Fitting a small binder to a greasy surface on a bacterial esterase

A surface that combines oily side chains with an available stretch of backbone poses a double chemical problem. The backbone needs hydrogen bond partners in the right geometry, while the side chains around it need a cover that keeps water out without crowding them. This site on a bacterial esterase set that problem for a 66-residue minibinder. All structures and outcomes here were predicted by computer, and none was tested experimentally.

Target sequence: MFKSAPAFAKFERDLFDDVIPTIEARYSVQADREHRGLAGLSMGGGQSLNFGLTHLDVFAWVGAFSSAPNTLPPAQLVPDPAVAAQKLKLLWLSCGKKDGLIGISQGVHGYLKEKNVPHIWHVDSNAHDTPEWRAALYHFSQRVFR

Starting binder: SDEAERARRRRELAELARRRGFLLAFVTPDGRSVPIPPGEPFPPDAFDNESLFIYFAPFKDDDPIR

Predicted starting complex, target first:
């Protein structure tokens, strides 16, 4: 279920109608789905999954770090696993093993594994903290657009 | 020190983006974007925001990123 439906709708409009067009107009970037990536941490991790996985016609590279309870149920994130497997270039999920929220990411990972959706599931010894997020961003950044 | 080490790690992320030739832009909950030009350090408080959302876009050419 949407935990912030009005905020999700506004963020979707802001991202599609403002952020992406502004960046693509201001910078000489490649402007197609195979060259658009999203990532986020905690609440931003949930947003990255919710928004990225429901717009695979726009994004091919999705990372979620220590996702929070705003994350949609896995079947809503990926209602058509075959399409997701076909469209995704990278799906990165990570969480520290000491993070109390790890069950959320474990649930997404379990669904993706059951449905044969290629993804990376990275667990380390960190918690819900900056060392985890810095490491996750570095790992995702090493892989994005490759 | 811890601060010096955190600064080093922020520079490592910025240098990776420069070497790989992509832009990162932090997107705030109110829909604004804060682009981080390649090679420029991440803001020291970037990870204080547990709603941090990041947009990634690779540059079109291999010219120095400006």

In the starting design, the binder's third strand paired with the target strand carrying Gly37 and Ala39. The binder's first helix lay against the target helix carrying Leu137, Tyr138 and Ser141. Each new design was made from the running best and compared with it.

The first design was R20P+S51F. Arg20, in the binder's first helix, hydrogen bonded to the backbone of target Ser141, Gln142 and Val144, while the binder's loop residue Ser51 only grazed the area around target Met43. The prediction flagged a possible large loss of affinity. Pro20 made no lasting contact, and Phe51 rested on target Phe8 and Met43. Proline lacks the backbone NH that a helix uses, so it may have distorted this one, though the two changes were not separated.

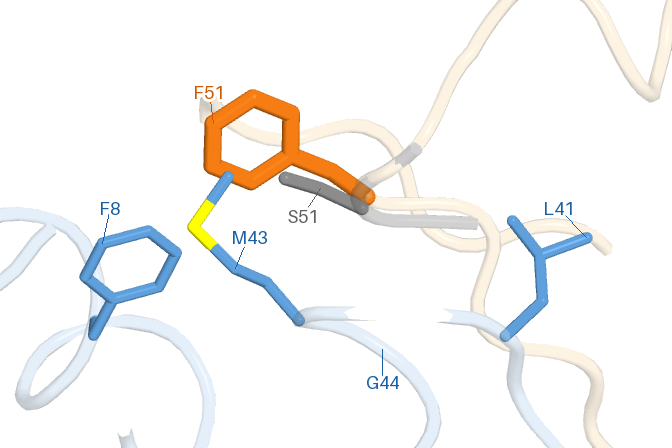
S51F, with the old side chain in gray, the new one in orange, and target Phe8, Leu41, Met43 and Gly44 in blue. Each close-up shows one of several predicted models, with close polar atoms joined by dashes; the discussion ignores those that don't recur across predictions.

F22L changed a phenylalanine in the binder's first strand that sat against target Ser141, Val144 and Phe145. In silico, affinity improved over the running best. Leu22 kept the same partners, and binder Leu23 gained contact with target Ile23. A smaller side chain that was still oily probably let the surfaces settle together more comfortably. F22L was carried forward.

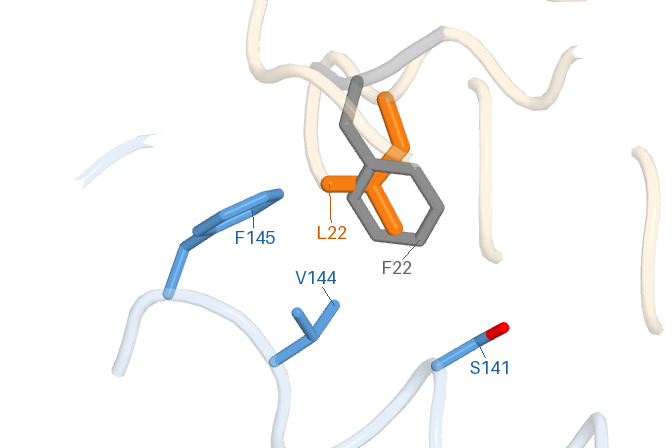
F22L beside target Ser141, Val144 and Phe145.

In E12V+K60N, the binder's helix residue Glu12 had brushed target Tyr138, and its loop residue Lys60 had lain along target Ser28, Val29 and Gln30. Placed in the running best, the pair left predicted binding about where it was. Val12 packed against target Tyr138, while Asn60 kept only a backbone hydrogen bond to target Ser28. A gain in one place may have offset a loss in the other.

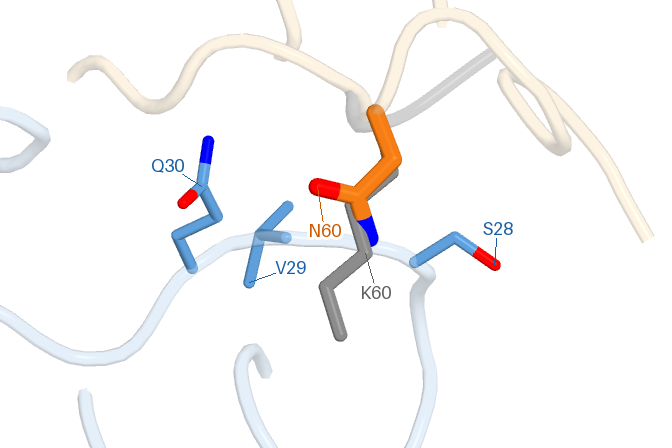
K60N beside target Ser28, Val29 and Gln30.

S51Y+P58T replaced the binder's lightly engaged Ser51 and its third-strand Pro58, which touched target Gln30, His35 and Phe145. Think of this pair as neutral for modelled binding. Tyr51 hydrogen bonded to target Gln47, and Thr58 kept most of the proline's contacts. Binder Phe47, however, lost touch with target Leu41 and Thr130, which may have cancelled any benefit.

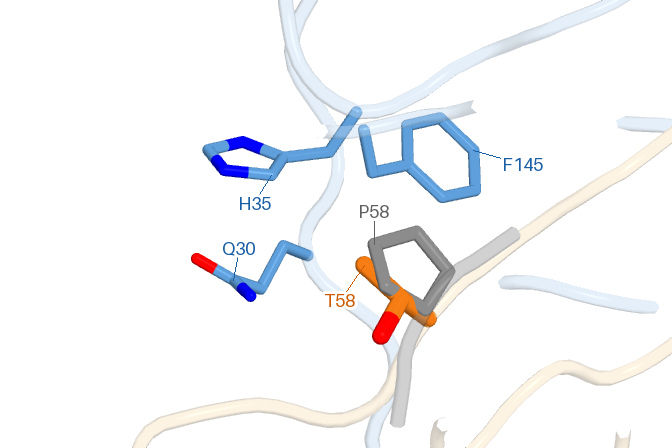
P58T beside target Gln30, His35 and Phe145.

D63M swapped an aspartate in the binder's tail that only skimmed target Ser28. It was flagged as a possible no-op for predicted affinity. Met63 found no stable partner, which suggests that this position lay too far out for its chemistry to matter much.

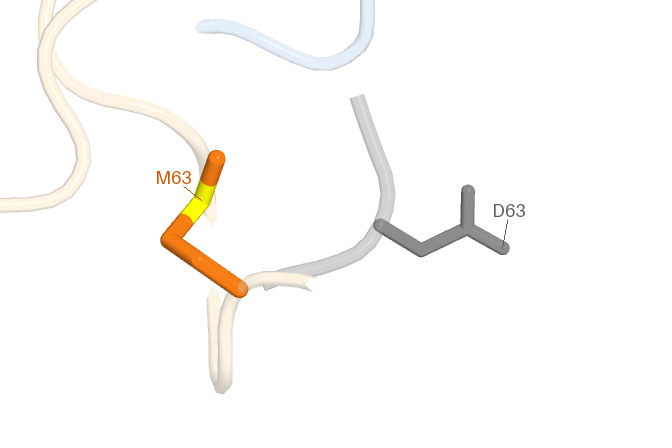
D63M, with the old binder laid onto the new pose and no target residue near enough to draw.

R6L removed a charge from the binder's first helix, where Arg6 made glancing contact with target Arg134. Computed affinity declined relative to the running best. Leu6 was just as marginal at the interface, and the contacts do not explain the decline.

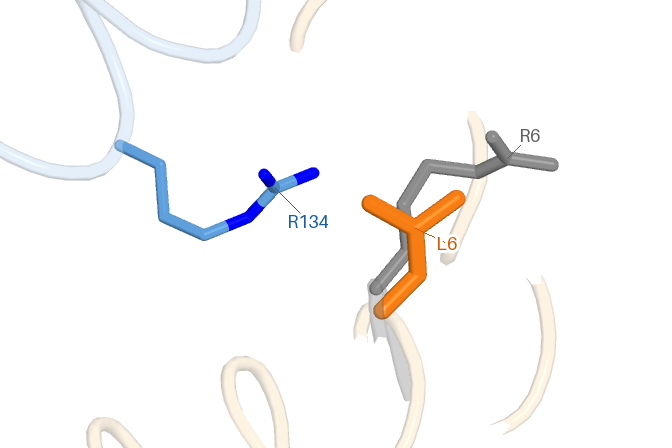
R6L near target Arg134.

K60L returned to the binder lysine that lay along target Ser28, Val29 and Gln30. In the running best, this change left predicted binding roughly unmoved. Leu60 held the backbone hydrogen bond to target Ser28 and still touched Gln30. That bond needs no particular side chain, which probably explains the tolerance here.

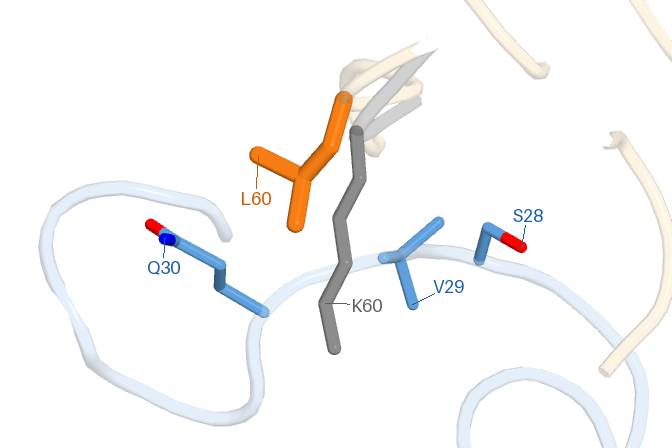
K60L beside target Ser28, Val29 and Gln30.

L24V+S33N altered two binder strands, where Leu24 touched target Leu137 and Ser33 touched target Val19. Think of it as a large downgrade to predicted binding. Asn33 still met target Val19, but Val24 no longer reached the target reliably. Shortening the leucine may have left a gap in the oily interface, although the asparagine could share the blame.

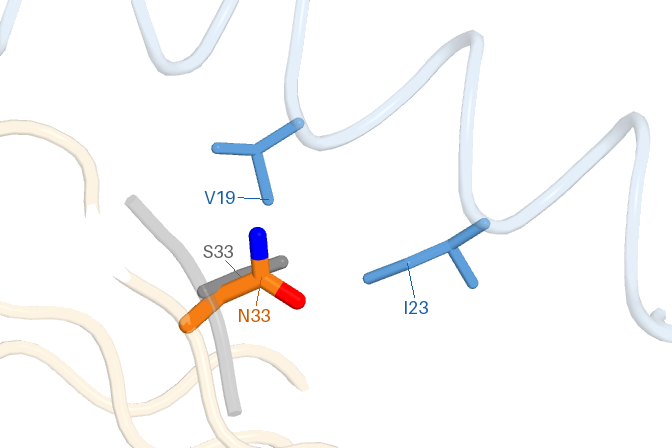
S33N near target Val19 and Ile23.

L22V+E50T shortened binder Leu22, which sat on target Ser141, Val144 and Phe145, and binder Glu50, a loop residue that hydrogen bonded to target His128. The flag on this pair was a possible steep drop in computed affinity. Val22 reached only target Phe145. Thr50 kept a backbone bond to target Met43 but lost the histidine. Valine was plausibly too short to span its patch, though either loss could have mattered.

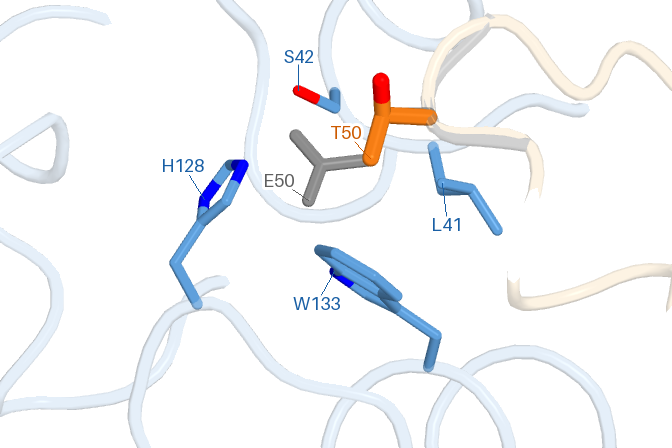
E50T among target Leu41, Ser42, His128 and Trp133.

Y55F+F56E changed neighbors in the binder's third strand. Tyr55 lay against target Ile20 and Ile23 and hydrogen bonded to Glu24, while Phe56 paired with target Gly37 amid Leu137, Phe140 and Phe145. In silico, affinity fell far below the running best. Phe55 took over the bond to target Gly37 and much of the oily pocket, and Glu56 ended up near the like charge of target Glu24. The strand apparently slipped out of register to avoid burying a carboxylate.

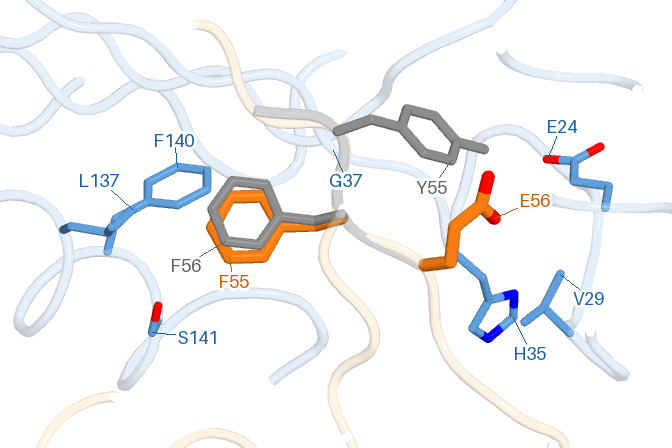
Y55F+F56E with target Glu24, Val29, His35, Gly37, Leu137, Phe140 and Ser141.

L16W enlarged a leucine on the binder's first helix that nestled among target Tyr138, Ser141 and Gln142. Placed in the running best, it shifted predicted binding sharply for the worse. Trp16 touched only target Tyr138, and binder Leu13 lost its own contact with that ring. The indole was probably too bulky for the space between the helices.

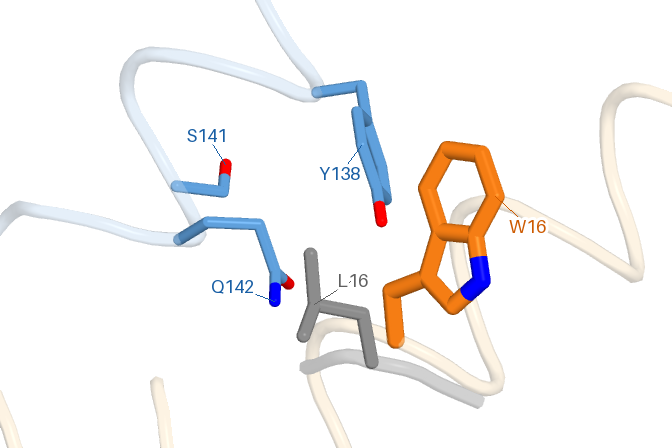
L16W beside target Tyr138, Ser141 and Gln142.

L22E+P58D put acids in place of binder Leu22 and Pro58, which both touched target Phe145, the leucine also covering Ser141 and Val144. Think of this as a major downgrade to expected binding. Glu22 kept only target Phe145, while Asp58 made backbone bonds with target Gln30 and His35. Those bonds probably could not repay the cost of drawing charged groups out of water beside an aromatic ring.

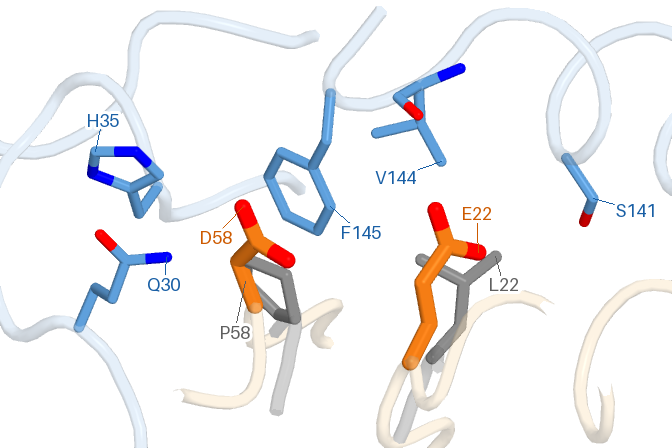
L22E+P58D with target Gln30, His35, Ser141, Val144 and Phe145.

L16E again replaced the binder leucine that met target Tyr138, Ser141 and Gln142. The prediction flagged a possible large affinity loss. Glu16 held no consistent contact, and binder Leu13 came away from target Leu137 and Tyr138. Together with the tryptophan result, this suggests that the helices pack best around a medium-sized nonpolar residue.

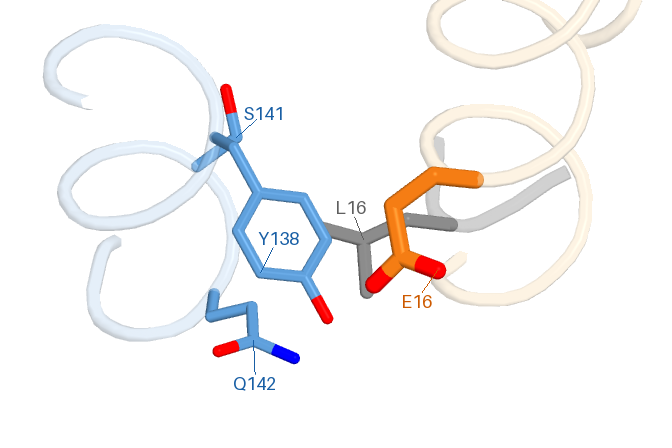
L16E beside target Tyr138, Ser141 and Gln142.

F47P changed a binder loop residue whose ring touched target Leu41, Thr130, Trp133, Arg134 and Leu137. Modelled affinity declined steeply relative to the running best. Pro47 kept none of those contacts, and binder Leu22 also lost part of its patch. The ring likely anchored the loop, though proline's restricted backbone may have added to the damage.

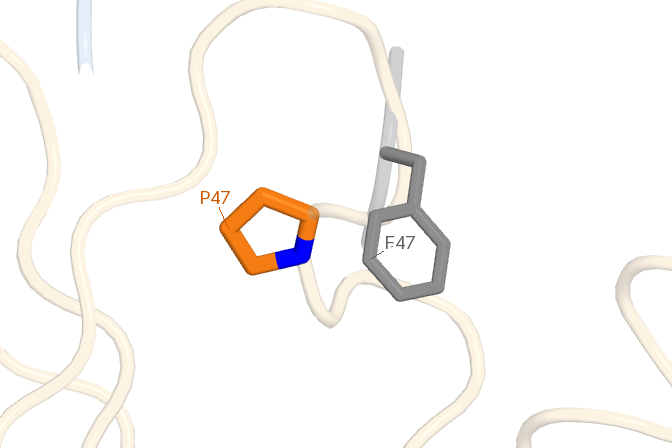
F47P, with the old binder laid onto the new pose and no target residue within drawing distance.

F56A+F59L removed two binder rings. Phe56 occupied the pocket lined by target Leu137, Phe140 and Phe145, and the binder's Phe59 lay in a loop against target Tyr27 and Val29. Placed in the running best, the pair shifted predicted binding favorably. Ala56 kept the backbone bond to target Gly37 and still touched Phe145, and Leu59 stayed on target Tyr27. Binder Phe26 now reached target Leu137, and binder Ile54 packed against target Ala39. Less bulk may have let these neighbors close in, but neither change can be credited alone. Both were carried forward alongside F22L.

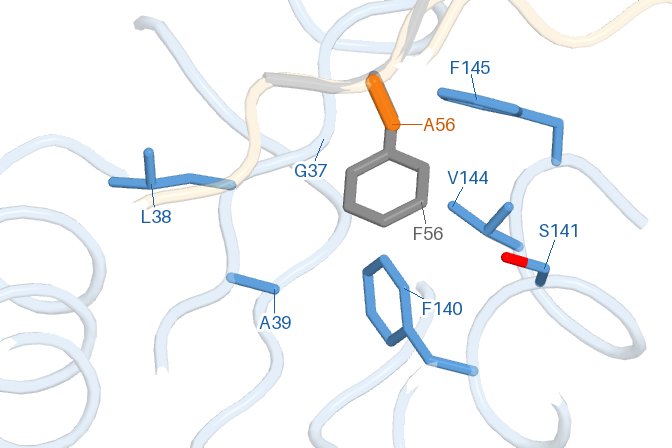
F56A among target Gly37, Leu38, Ala39, Phe140, Ser141, Val144 and Phe145.

P58W+K60S replaced binder Pro58, now against target His35 and Phe145, and binder Lys60, against target Ser28 and Gln30. Think of it as a severe downgrade to computed binding. The binder could not be placed reliably, so its new contacts are unknown. Since position 60 had tolerated other residues, crowding by the tryptophan is a reasonable guess.

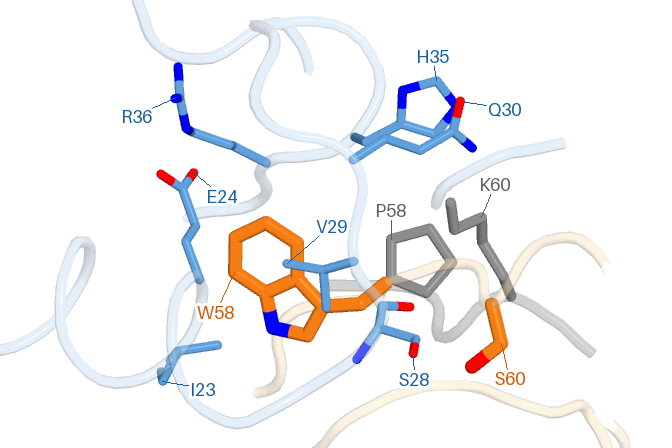
P58W+K60S laid onto the earlier design's pose, with target Ile23, Glu24, Ser28, Val29, Gln30, His35 and Arg36.

F53A+I54V trimmed the binder's third strand, where Phe53 touched target Phe11, Leu38, Gln47 and Ser48, and Ile54 paired with target Ala39 and touched Leu137. The flag here was a possible no-op for predicted affinity. Ala53 retained only target Phe11, while Val54 preserved the isoleucine's contacts. Backbone pairing may have mattered more than side chain size along this stretch.

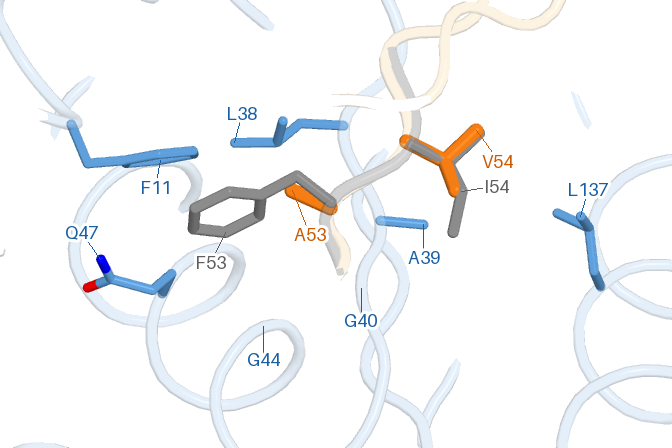
F53A+I54V with target Phe11, Leu38, Ala39, Gly40, Gly44, Gln47 and Leu137.

R20L+K60Q removed two positive charges from the binder. Arg20 hydrogen bonded to the backbone of target Ser141 and Val144 but sat near target Arg146, and Lys60 rested on target Ser28 and Gln30. In silico, affinity was on par with the running best. Leu20 gave up the hydrogen bonds and stayed against target Arg146, while Gln60 kept the backbone bond to target Ser28. Relief from charge repulsion may have balanced the lost bonds, and it seems unlikely that losing them alone explained the R20P+S51F result.

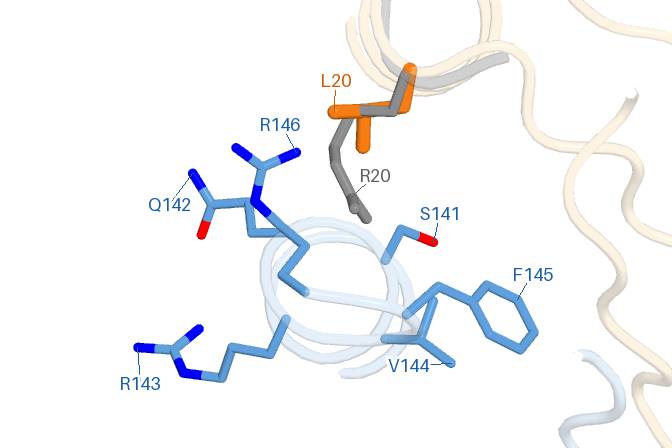
R20L beside target Ser141 through Arg146.

A56D+L59I changed binder Ala56, paired with target Gly37 beside Phe145, and binder Leu59, which leaned on target Tyr27. In the running best, the pair shifted modelled binding very unfavorably. Asp56 left the pocket and landed near the like charge of target Glu24, while Ile59 made a backbone bond to target Ser28. As with glutamate earlier, an acid at position 56 seems to have pushed the strand out of register, although neither acid was tried alone.

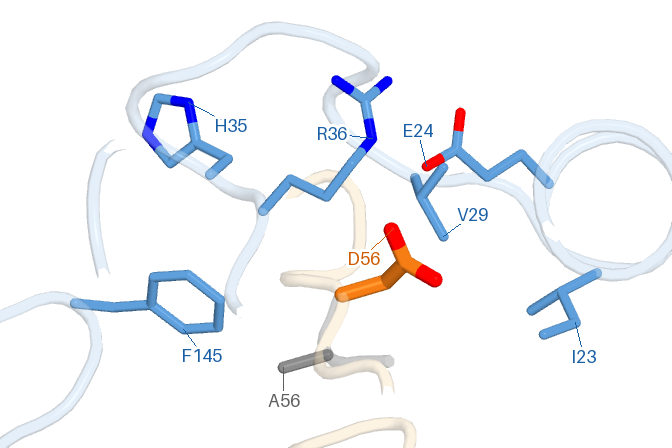
A56D, with the old binder laid onto the new pose, among target Ile23, Glu24, Val29, His35, Arg36 and Phe145.

The best design overall was F22L+F56A+F59L. It was predicted to bind far better than the start, and its interface was modelled with confidence.

Final binder: SDEAERARRRRELAELARRRGLLLAFVTPDGRSVPIPPGEPFPPDAFDNESLFIYAAPLKDDDPIR

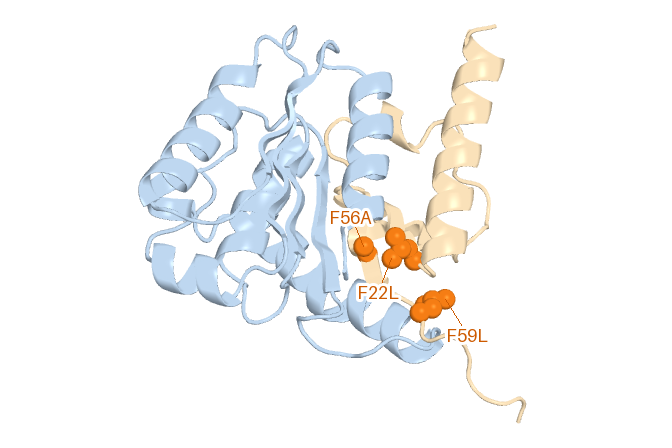
The final complex, with the target in pale blue, the binder in pale orange and the side chains that differ from the start as orange spheres.

For this target, the predictions favored a binder strand held in register, with binder Leu52, Ile54 and Ala56 bonding to the backbone of target Leu41, Ala39 and Gly37. Binder positions 50 and 60 added backbone bonds to target Met43 and Ser28 at either end. Large rings were dispensable at binder positions 53, 56 and 59, where smaller nonpolar residues served, and position 60 accepted varied side chains.

Around that strand, the predictions favored closely fitted oily groups on the binder: leucine at 16 and 22, probably leucine at 24, and phenylalanine at 47, together covering the target from Trp133 to Phe145. They argued against tryptophan or glutamate at binder position 16, proline at 47 and, for unclear reasons, leucine at 6. With less certainty, because the changes came in pairs, they also argued against acids at 22 or 56, valine at 22 or 24, proline at 20 and tryptophan at 58.